# Fitting a minibinder to a Streptomyces acetyltransferase

The surface this binder covers is an exposed strand edge flanked by helices, with hydrophobic patches bordered by charged side chains. It belongs to a GNAT family N-acetyltransferase from Streptomyces. All structures and binding effects here come from prediction rather than measurement.

Target sequence: MSFEPRTREQVAEVVSRSIASATATPRAEYQLAVVERKTGELIGSGRLATDPHQQRGATMGFVLHPDAWGVGYGLETVRLLLGLGFEELGLHRIWGARSPLNEASARTMAAAGMVEEGTVREHIFKAGRWRDSVVHAMLDSEWAAAPPQRA

Starting binder, 78 residues: RKTALLYVVNPGNFAAIDSDGRGRLRRREFRRLYRRLERRFARQFEDVEKSDEPFSEATLRMYRVFLLFKAFFERAEQ

Folding the sequences together gives this model.
Amino acid sequence: MSFEPRTREQVAEVVSRSIASATATPRAEYQLAVVERKTGELIGSGRLATDPHQQRGATMGFVLHPDAWGVGYGLETVRLLLGLGFEELGLHRIWGARSPLNEASARTMAAAGMVEEGTVREHIFKAGRWRDSVVHAMLDSEWAAAPPQRA
Amino acid sequence: RKTALLYVVNPGNFAAIDSDGRGRLRRREFRRLYRRLERRFARQFEDVEKSDEPFSEATLRMYRVFLLFKAFFERAEQ
Repeated sequence: MSFEPRTREQVAEVVSRSIASATATPRAEYQLAVVERKTGELIGSGRLATDPHQQRGATMGFVLHPDAWGVGYGLETVRLLLGLGFEELGLHRIWGARSPLNEASARTMAAAGMVEEGTVREHIFKAGRWRDSVVHAMLDSEWAAAPPQRA
Repeated sequence: RKTALLYVVNPGNFAAIDSDGRGRLRRREFRRLYRRLERRFARQFEDVEKSDEPFSEATLRMYRVFLLFKAFFERAEQ
């Protein structure tokens, strides 16, 4: 699912809100750059956001530029986000949602050890219609039981 | 085998998450890394800054990260 392309003004507004969120105390959102080591190029972003209604809980999300797909960067990105949340932030539960049609995301989250939990019907409104989301999650005990991974 | 690096672009966290296991950088080294990346990103997004045409959602998400990185770097210099 894609959104209508954004204007520069819309991007500037999003940036302003992101800066405000990042400087809040306590900090609720982490916006992260995904950079390819060999080239130094920005190839994606990751997000980790705590849930004010669930203690030690957070959502995660990531996106990679299509030119960076198919080489394992998705799995690396998910593992780094999980590591940030469980090891640096002390979280208990991290979850992410995907389009039901995004099977590459499903395989990536499964490879990282996340467990599919179900479908949230008509979860988000995008491009003029409601879209289901499929939820995948991981618990701190599951992260602790897995060996450290390197790409 | 290529590896992706995940950097924290927000103020107040100068640690770089490095998938090669080098760990956190010192504050001085982190600033040098930020400056190097900012210059590379400026080149990467030069056309986005000069064009009036709409861009894909993936490109706009990356441009947003670039603008955040730039804004946080400027605040870290104060």

In the starting model, the binder's first strand pairs with target A33 to R37. Its first helix lies against target L42, and its second runs along target V11 to A22. Each candidate is compared with the baseline, the best design so far. All substitutions are in the binder.

## 1. What does L5F/F41L do?

Result: The pair is expected to hurt binding badly, and no reliable pose emerges. Binder L5, in the first strand, pairs with the backbone of target V35 and leans on R37. Binder F41, in the first helix, covers target V35 and L42. Both stay hydrophobic, so shape may matter more here than oiliness alone.

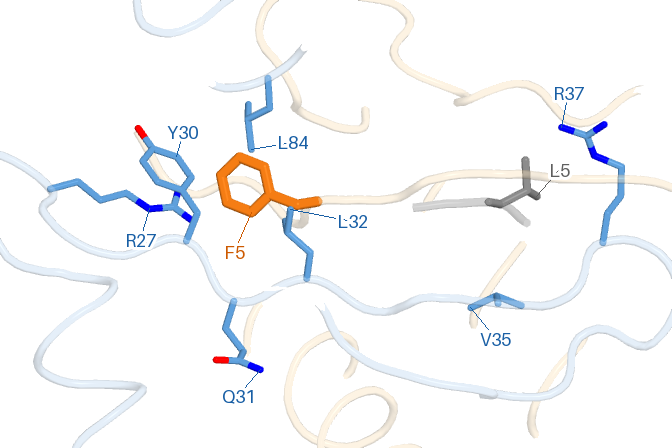
L5F, overlaid on the earlier pose near target V35 and R37, with the old side chain gray, the new one orange and target residues blue. These views use one predicted model apiece and draw its polar contacts as dashes; the discussion ignores those that don't recur across predictions.

## 2. How does R1M/F41Q/E57L fare?

Result: Predicted binding falls sharply, and the binder's placement becomes uncertain. In the baseline, terminal R1 has no lasting contact, and E57 in the second helix only grazes target F3. Putting polar glutamine against target V35 and L42 is a plausible cost, though this candidate does not isolate it.

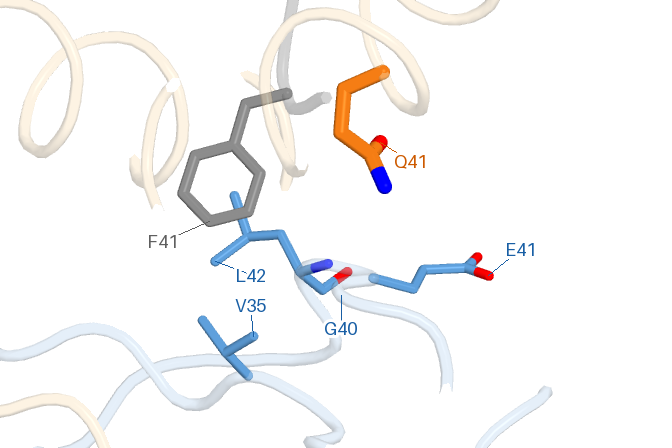
F41Q beside target V35, G40, E41 and L42.

## 3. What comes of R1F/P54S/L67F?

Result: These substitutions are expected to hurt, leaving no dependable pose. Binder R1 and P54 are loop residues without steady partners, whereas L67 in the second helix rests on target V11 and V15. A rigid ring may fit those valines less well than leucine.

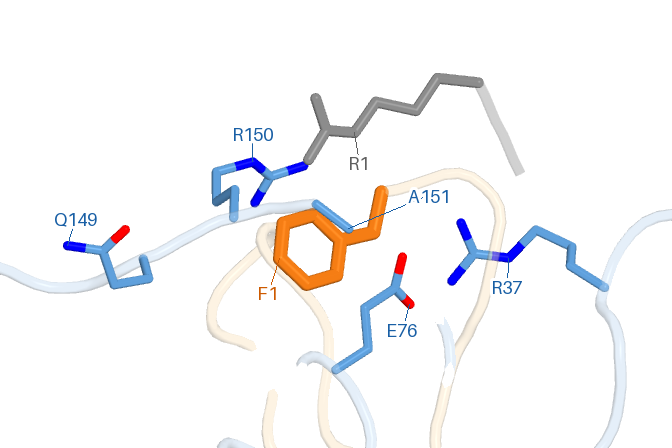
R1F, overlaid on the earlier pose near target R37 and E76.

## 4. What about R24H/Q44A/E57W?

Result: A large loss of binding is predicted, with no trustworthy pose. Binder R24, in the third strand, forms a salt bridge with target E88 that mostly neutral histidine is unlikely to keep. Binder Q44, in the first helix, hydrogen-bonds to the backbone of target L42, which an alanine side chain cannot do. E57W also adds bulk near target F3.

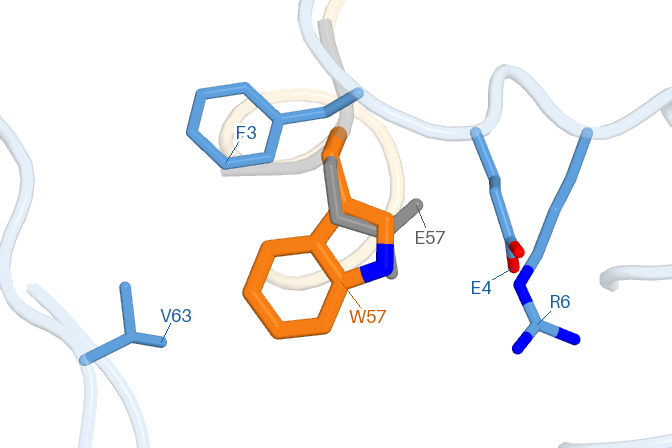
E57W near target F3, E4, R6 and V63.

## 5. How does A4R/K50Y compare?

Result: It is expected to hurt, and the model cannot place the binder with confidence. Binder A4, in the first strand, sits against target Y73 and makes a backbone hydrogen bond to E76. A long, charged arginine may be hard to accommodate there. Loop residue K50 only brushes target R8.

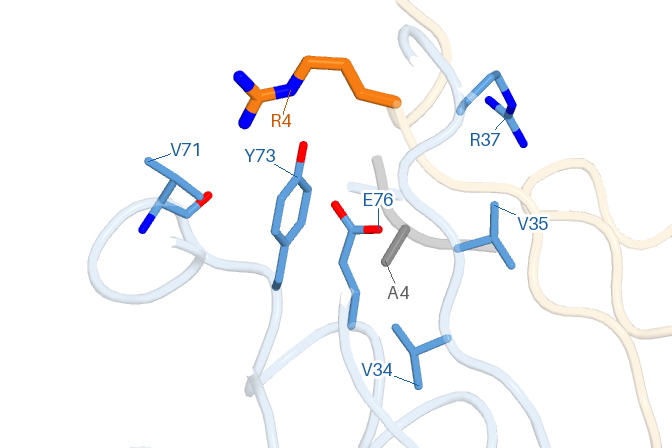
A4R, overlaid on the earlier pose near target V34, Y73 and E76.

## 6. What happens with V8L/V48E?

Result: The expected harm is large, and the pose is unresolved. Binder V8 touches target L32 from the first strand, while loop residue V48 skims target R8. Leucine favors strands less than valine does, but the contacts offer little explanation for so big a loss.

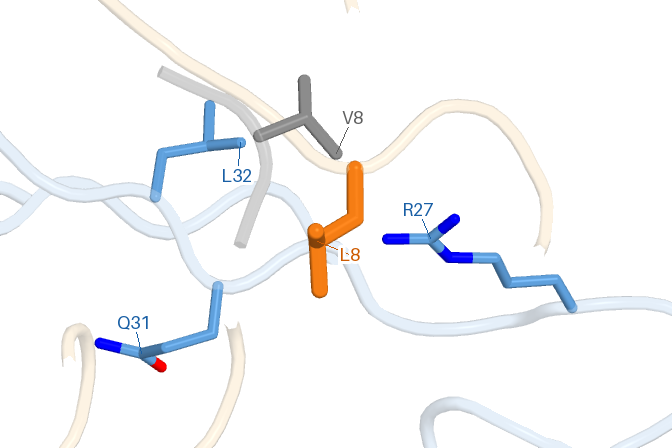
V8L, overlaid on the earlier pose near target R27, Q31 and L32.

## 7. What is the effect of V9W/N10D?

Result: Modelled binding weakens, without a convincing pose. In the first strand, binder V9 lightly touches target Q31 to A33, and N10 lies against target R27. Aspartate could complement that arginine, but any benefit may be outweighed by the bulky tryptophan next door.

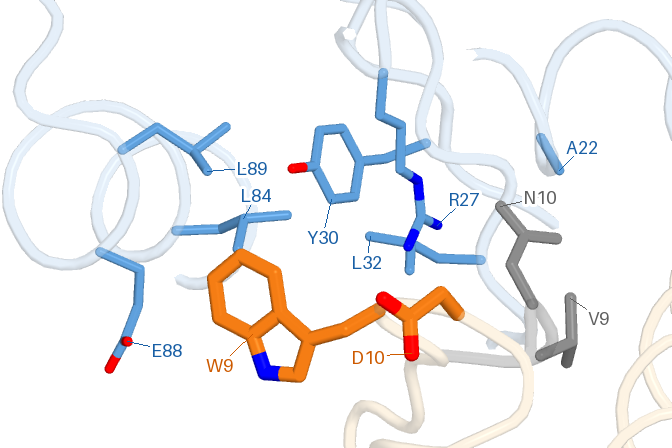
V9W/N10D, overlaid on the earlier pose near target R27, Y30 and L32.

## 8. Where does E49M/R75S lead?

Result: This pair is expected to hurt severely, with no clear placement. Binder E49 contacts target R8 through its loop backbone, and R75 in the second helix grazes target I19. These sparse contacts do not explain the outcome.

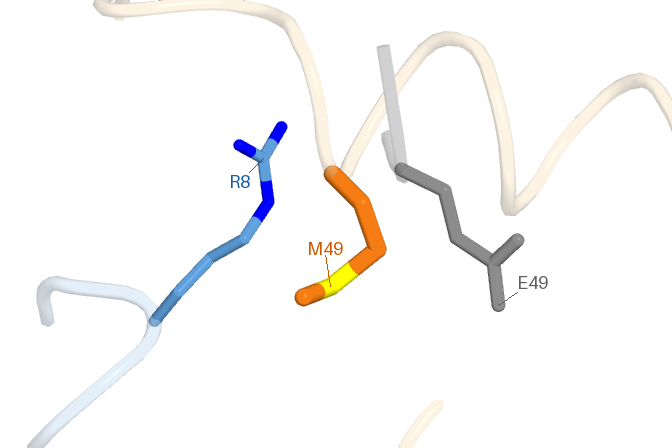
E49M, overlaid on the earlier pose near target R8.

## 9. What does Y7I/R64W change?

Result: Binding is predicted to suffer, and the pose is in doubt. Binder Y7 pairs with target A33 along the strand and covers V35, where isoleucine would offer less surface. Binder R64, in the second helix, lies on target V11 and V14, which tryptophan might crowd.

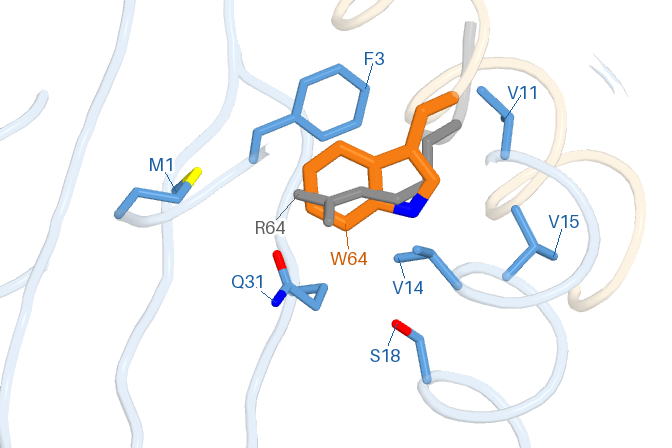
R64W near target V11, V14 and V15.

## 10. How does D20Q/L67Y perform?

Result: It is expected to hurt, again without a reliable pose. Binder D20 makes a loop backbone hydrogen bond to target R150, and glutamine removes a negative charge near that arginine. Both candidates with a ring at binder position 67 lose, hinting that target V11 and V15 prefer leucine, though neither tests it alone.

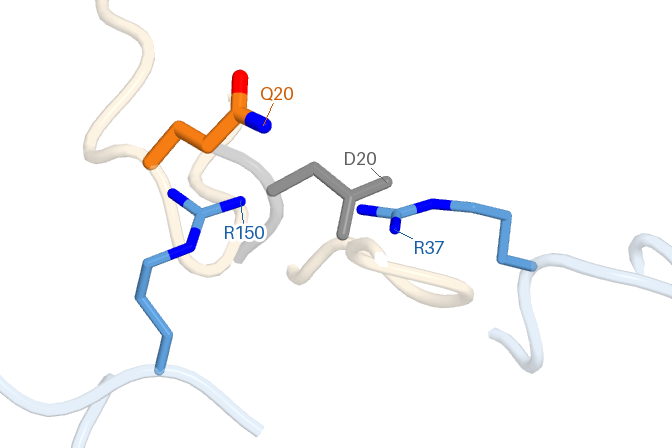
D20Q, overlaid on the earlier pose near target R37 and R150.

## 11. What follows from L5F/S51R/P54W?

Result: The prediction is weaker binding and an uncertain pose. L5F again places a ring in the strand beside target V35 and R37. In the binder's loop, S51R brings positive charge near target R8, and P54W enlarges a residue with no steady partner. The loss cannot be assigned to any one of them.

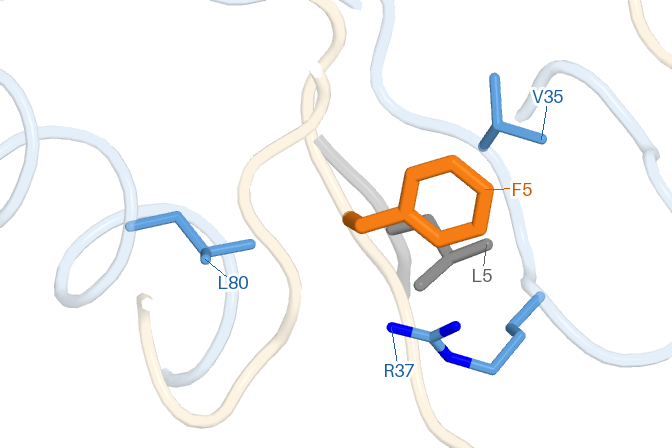
L5F beside target V35, R37 and L80.

## 12. What does A4L/L68Y do?

Result: The pair is expected to help, and it becomes the baseline. Binder L4 keeps alanine's contacts with target Y73 and E76 and also reaches V34. Since the arginine candidate lost, this spot may favor uncharged bulk.

In the second helix, binder L68 covered target V15, S18, I19 and Q31, whereas Y68 only grazes V15 and Q31. Elsewhere, binder S19 gains a hydrogen bond to target E76, and binder R40 a salt bridge with target E41.

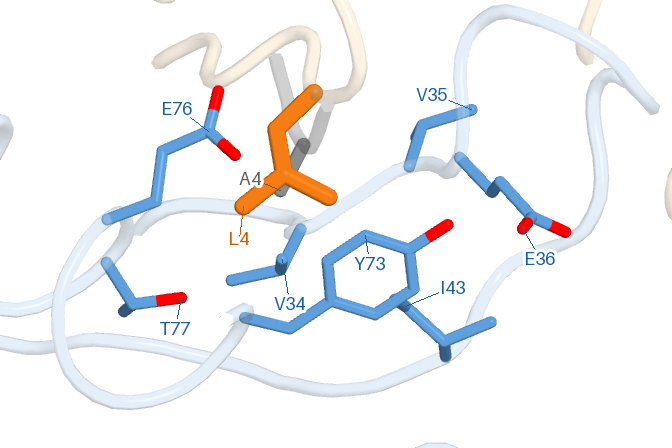
A4L among target V34, Y73, E76 and T77.

## 13. How does F55L/L60F/R64A fare?

Result: Predicted binding improves, and all three substitutions carry forward. Binder F55 had no steady contact, but L55 pairs its loop backbone with target R6 and touches R8. In the second helix, binder L60 merely brushed target M1, while F60 spreads over R6, Q10, V11 and V14.

Binder position 64 touches the target lightly before and after, so alanine may simply make room for the ring. Contacts with target G40, H65 and P66 are lost elsewhere.

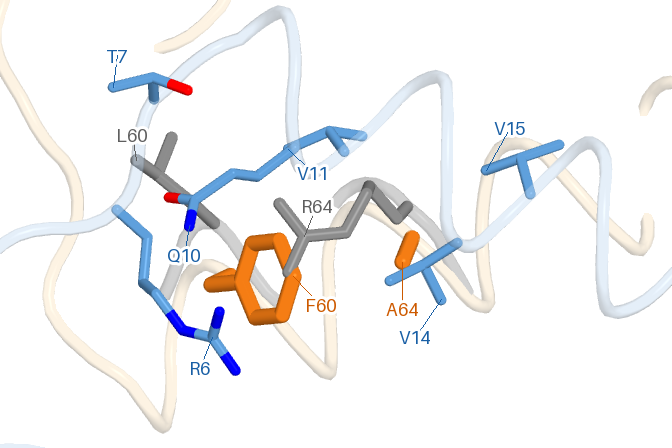
L60F/R64A near target R6, Q10, V11 and V14, with the old binder overlaid on the new pose.

## 14. What comes of R40Q/P54E?

Result: These are expected to help, giving a new baseline. In the first helix, binder R40 had a salt bridge with target E41. Q40 instead hydrogen-bonds to E41 and the backbone of L42, packing against both, so the shorter amide may suit this edge. Binder position 54 trades contact with target P5 for R6, where a negative charge is plausibly welcome.

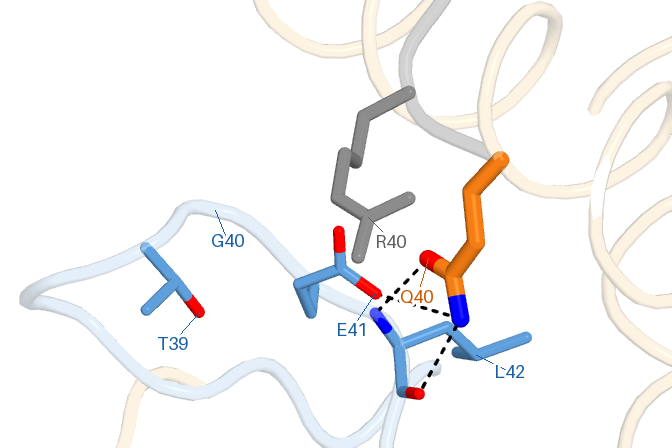
R40Q beside target T39, G40, E41 and L42.

## 15. What about T3S/Y68L/F72G?

Result: The combination is expected to hurt, so the baseline stands. Binder F72 covered target I19 and T23 from the second helix. Glycine loses both contacts and tends to destabilize helices, making it a likely contributor.

Binder S3 lacks threonine's packing on target E76 and L80, and backbone pairing with target R37 moves from binder K2 to S3, suggesting a slipped strand. Binder Y68, by now well seated on target S18, I19, A22 and Q31, gives way to a leucine that reaches V15 instead of A22.

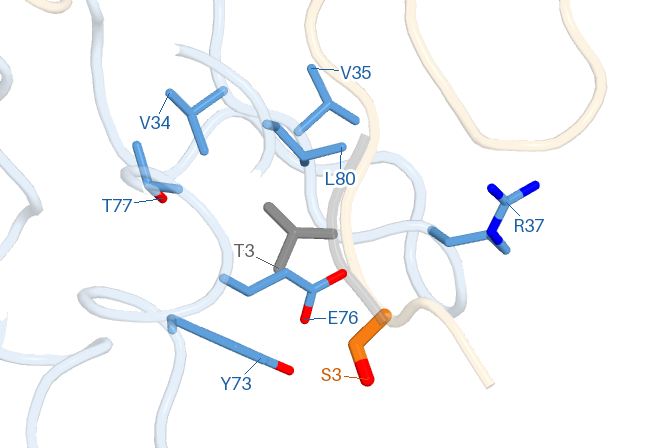
T3S near target R37, Y73, E76 and L80.

## 16. What is the effect of R1M/R22I/E54P?

Result: This set is expected to help and is kept. Binder R1 lay on target V71 and Y73, whereas M1 packs on E76 and L80 and makes a backbone hydrogen bond to R37. In the third strand, binder R22 had no steady partner, but I22 meets target L84 and E88. Both plausibly extend hydrophobic cover along this helix.

Restored binder P54 only grazes target R6, so glutamate there is not essential. R1M also appeared in a losing candidate, so its value may depend on context.

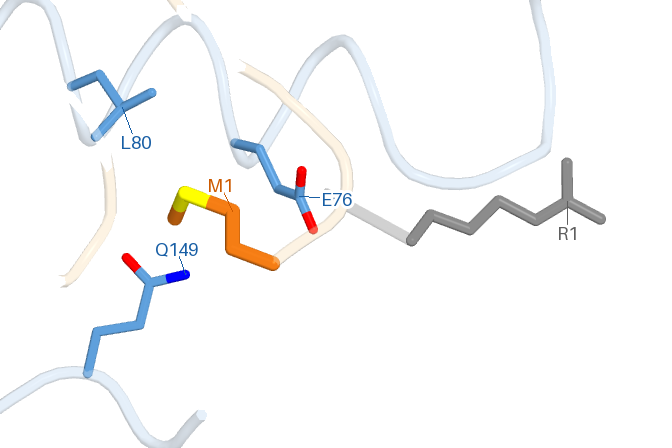
R1M near target E76, L80 and Q149, with the old binder overlaid on the new pose.

## What this target wants

Candidate 16 is the best overall, with a confidently modelled interface and predicted binding far better than at the start. It carries R1M/A4L/R22I/R40Q/F55L/L60F/R64A/L68Y.

Final binder: MKTLLLYVVNPGNFAAIDSDGIGRLRRREFRRLYRRLERQFARQFEDVEKSDEPLSEATFRMYAVFLYFKAFFERAEQ

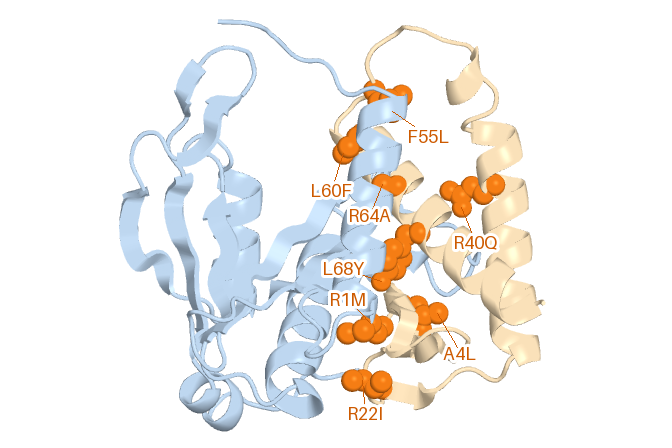
The final complex, with the target pale blue, the binder pale orange and side chains that differ from the start as orange spheres.

The predictions favor backbone pairing along target A33, V35 and R37, supplied by binder L6, L4 and K2. This pairing is shifted by one residue from the start, so binder L5 now meets target L32, V34, L80 and L81. Hydrophobic binder M1, Y7, I17 and I22 extend the cover over target L80 and L84.

Against the target helix from Q10 to T23, the models favor rings at binder 60, 68 and 72, with alanine at 64 and leucine at 67. Target L42 is covered by hydrophobic binder L37, F41, M62 and V65, with Q40 bonding to its backbone. At the rim, binder D18 and R43 pair with the opposite charges of target R37 and E41.

The predictions argue against replacing binder F41, removing the ring at 72, placing arginine at 4, or putting aromatic bulk at 5, 9, 64 or 67. Every candidate changes several residues at once, so these preferences remain inferences.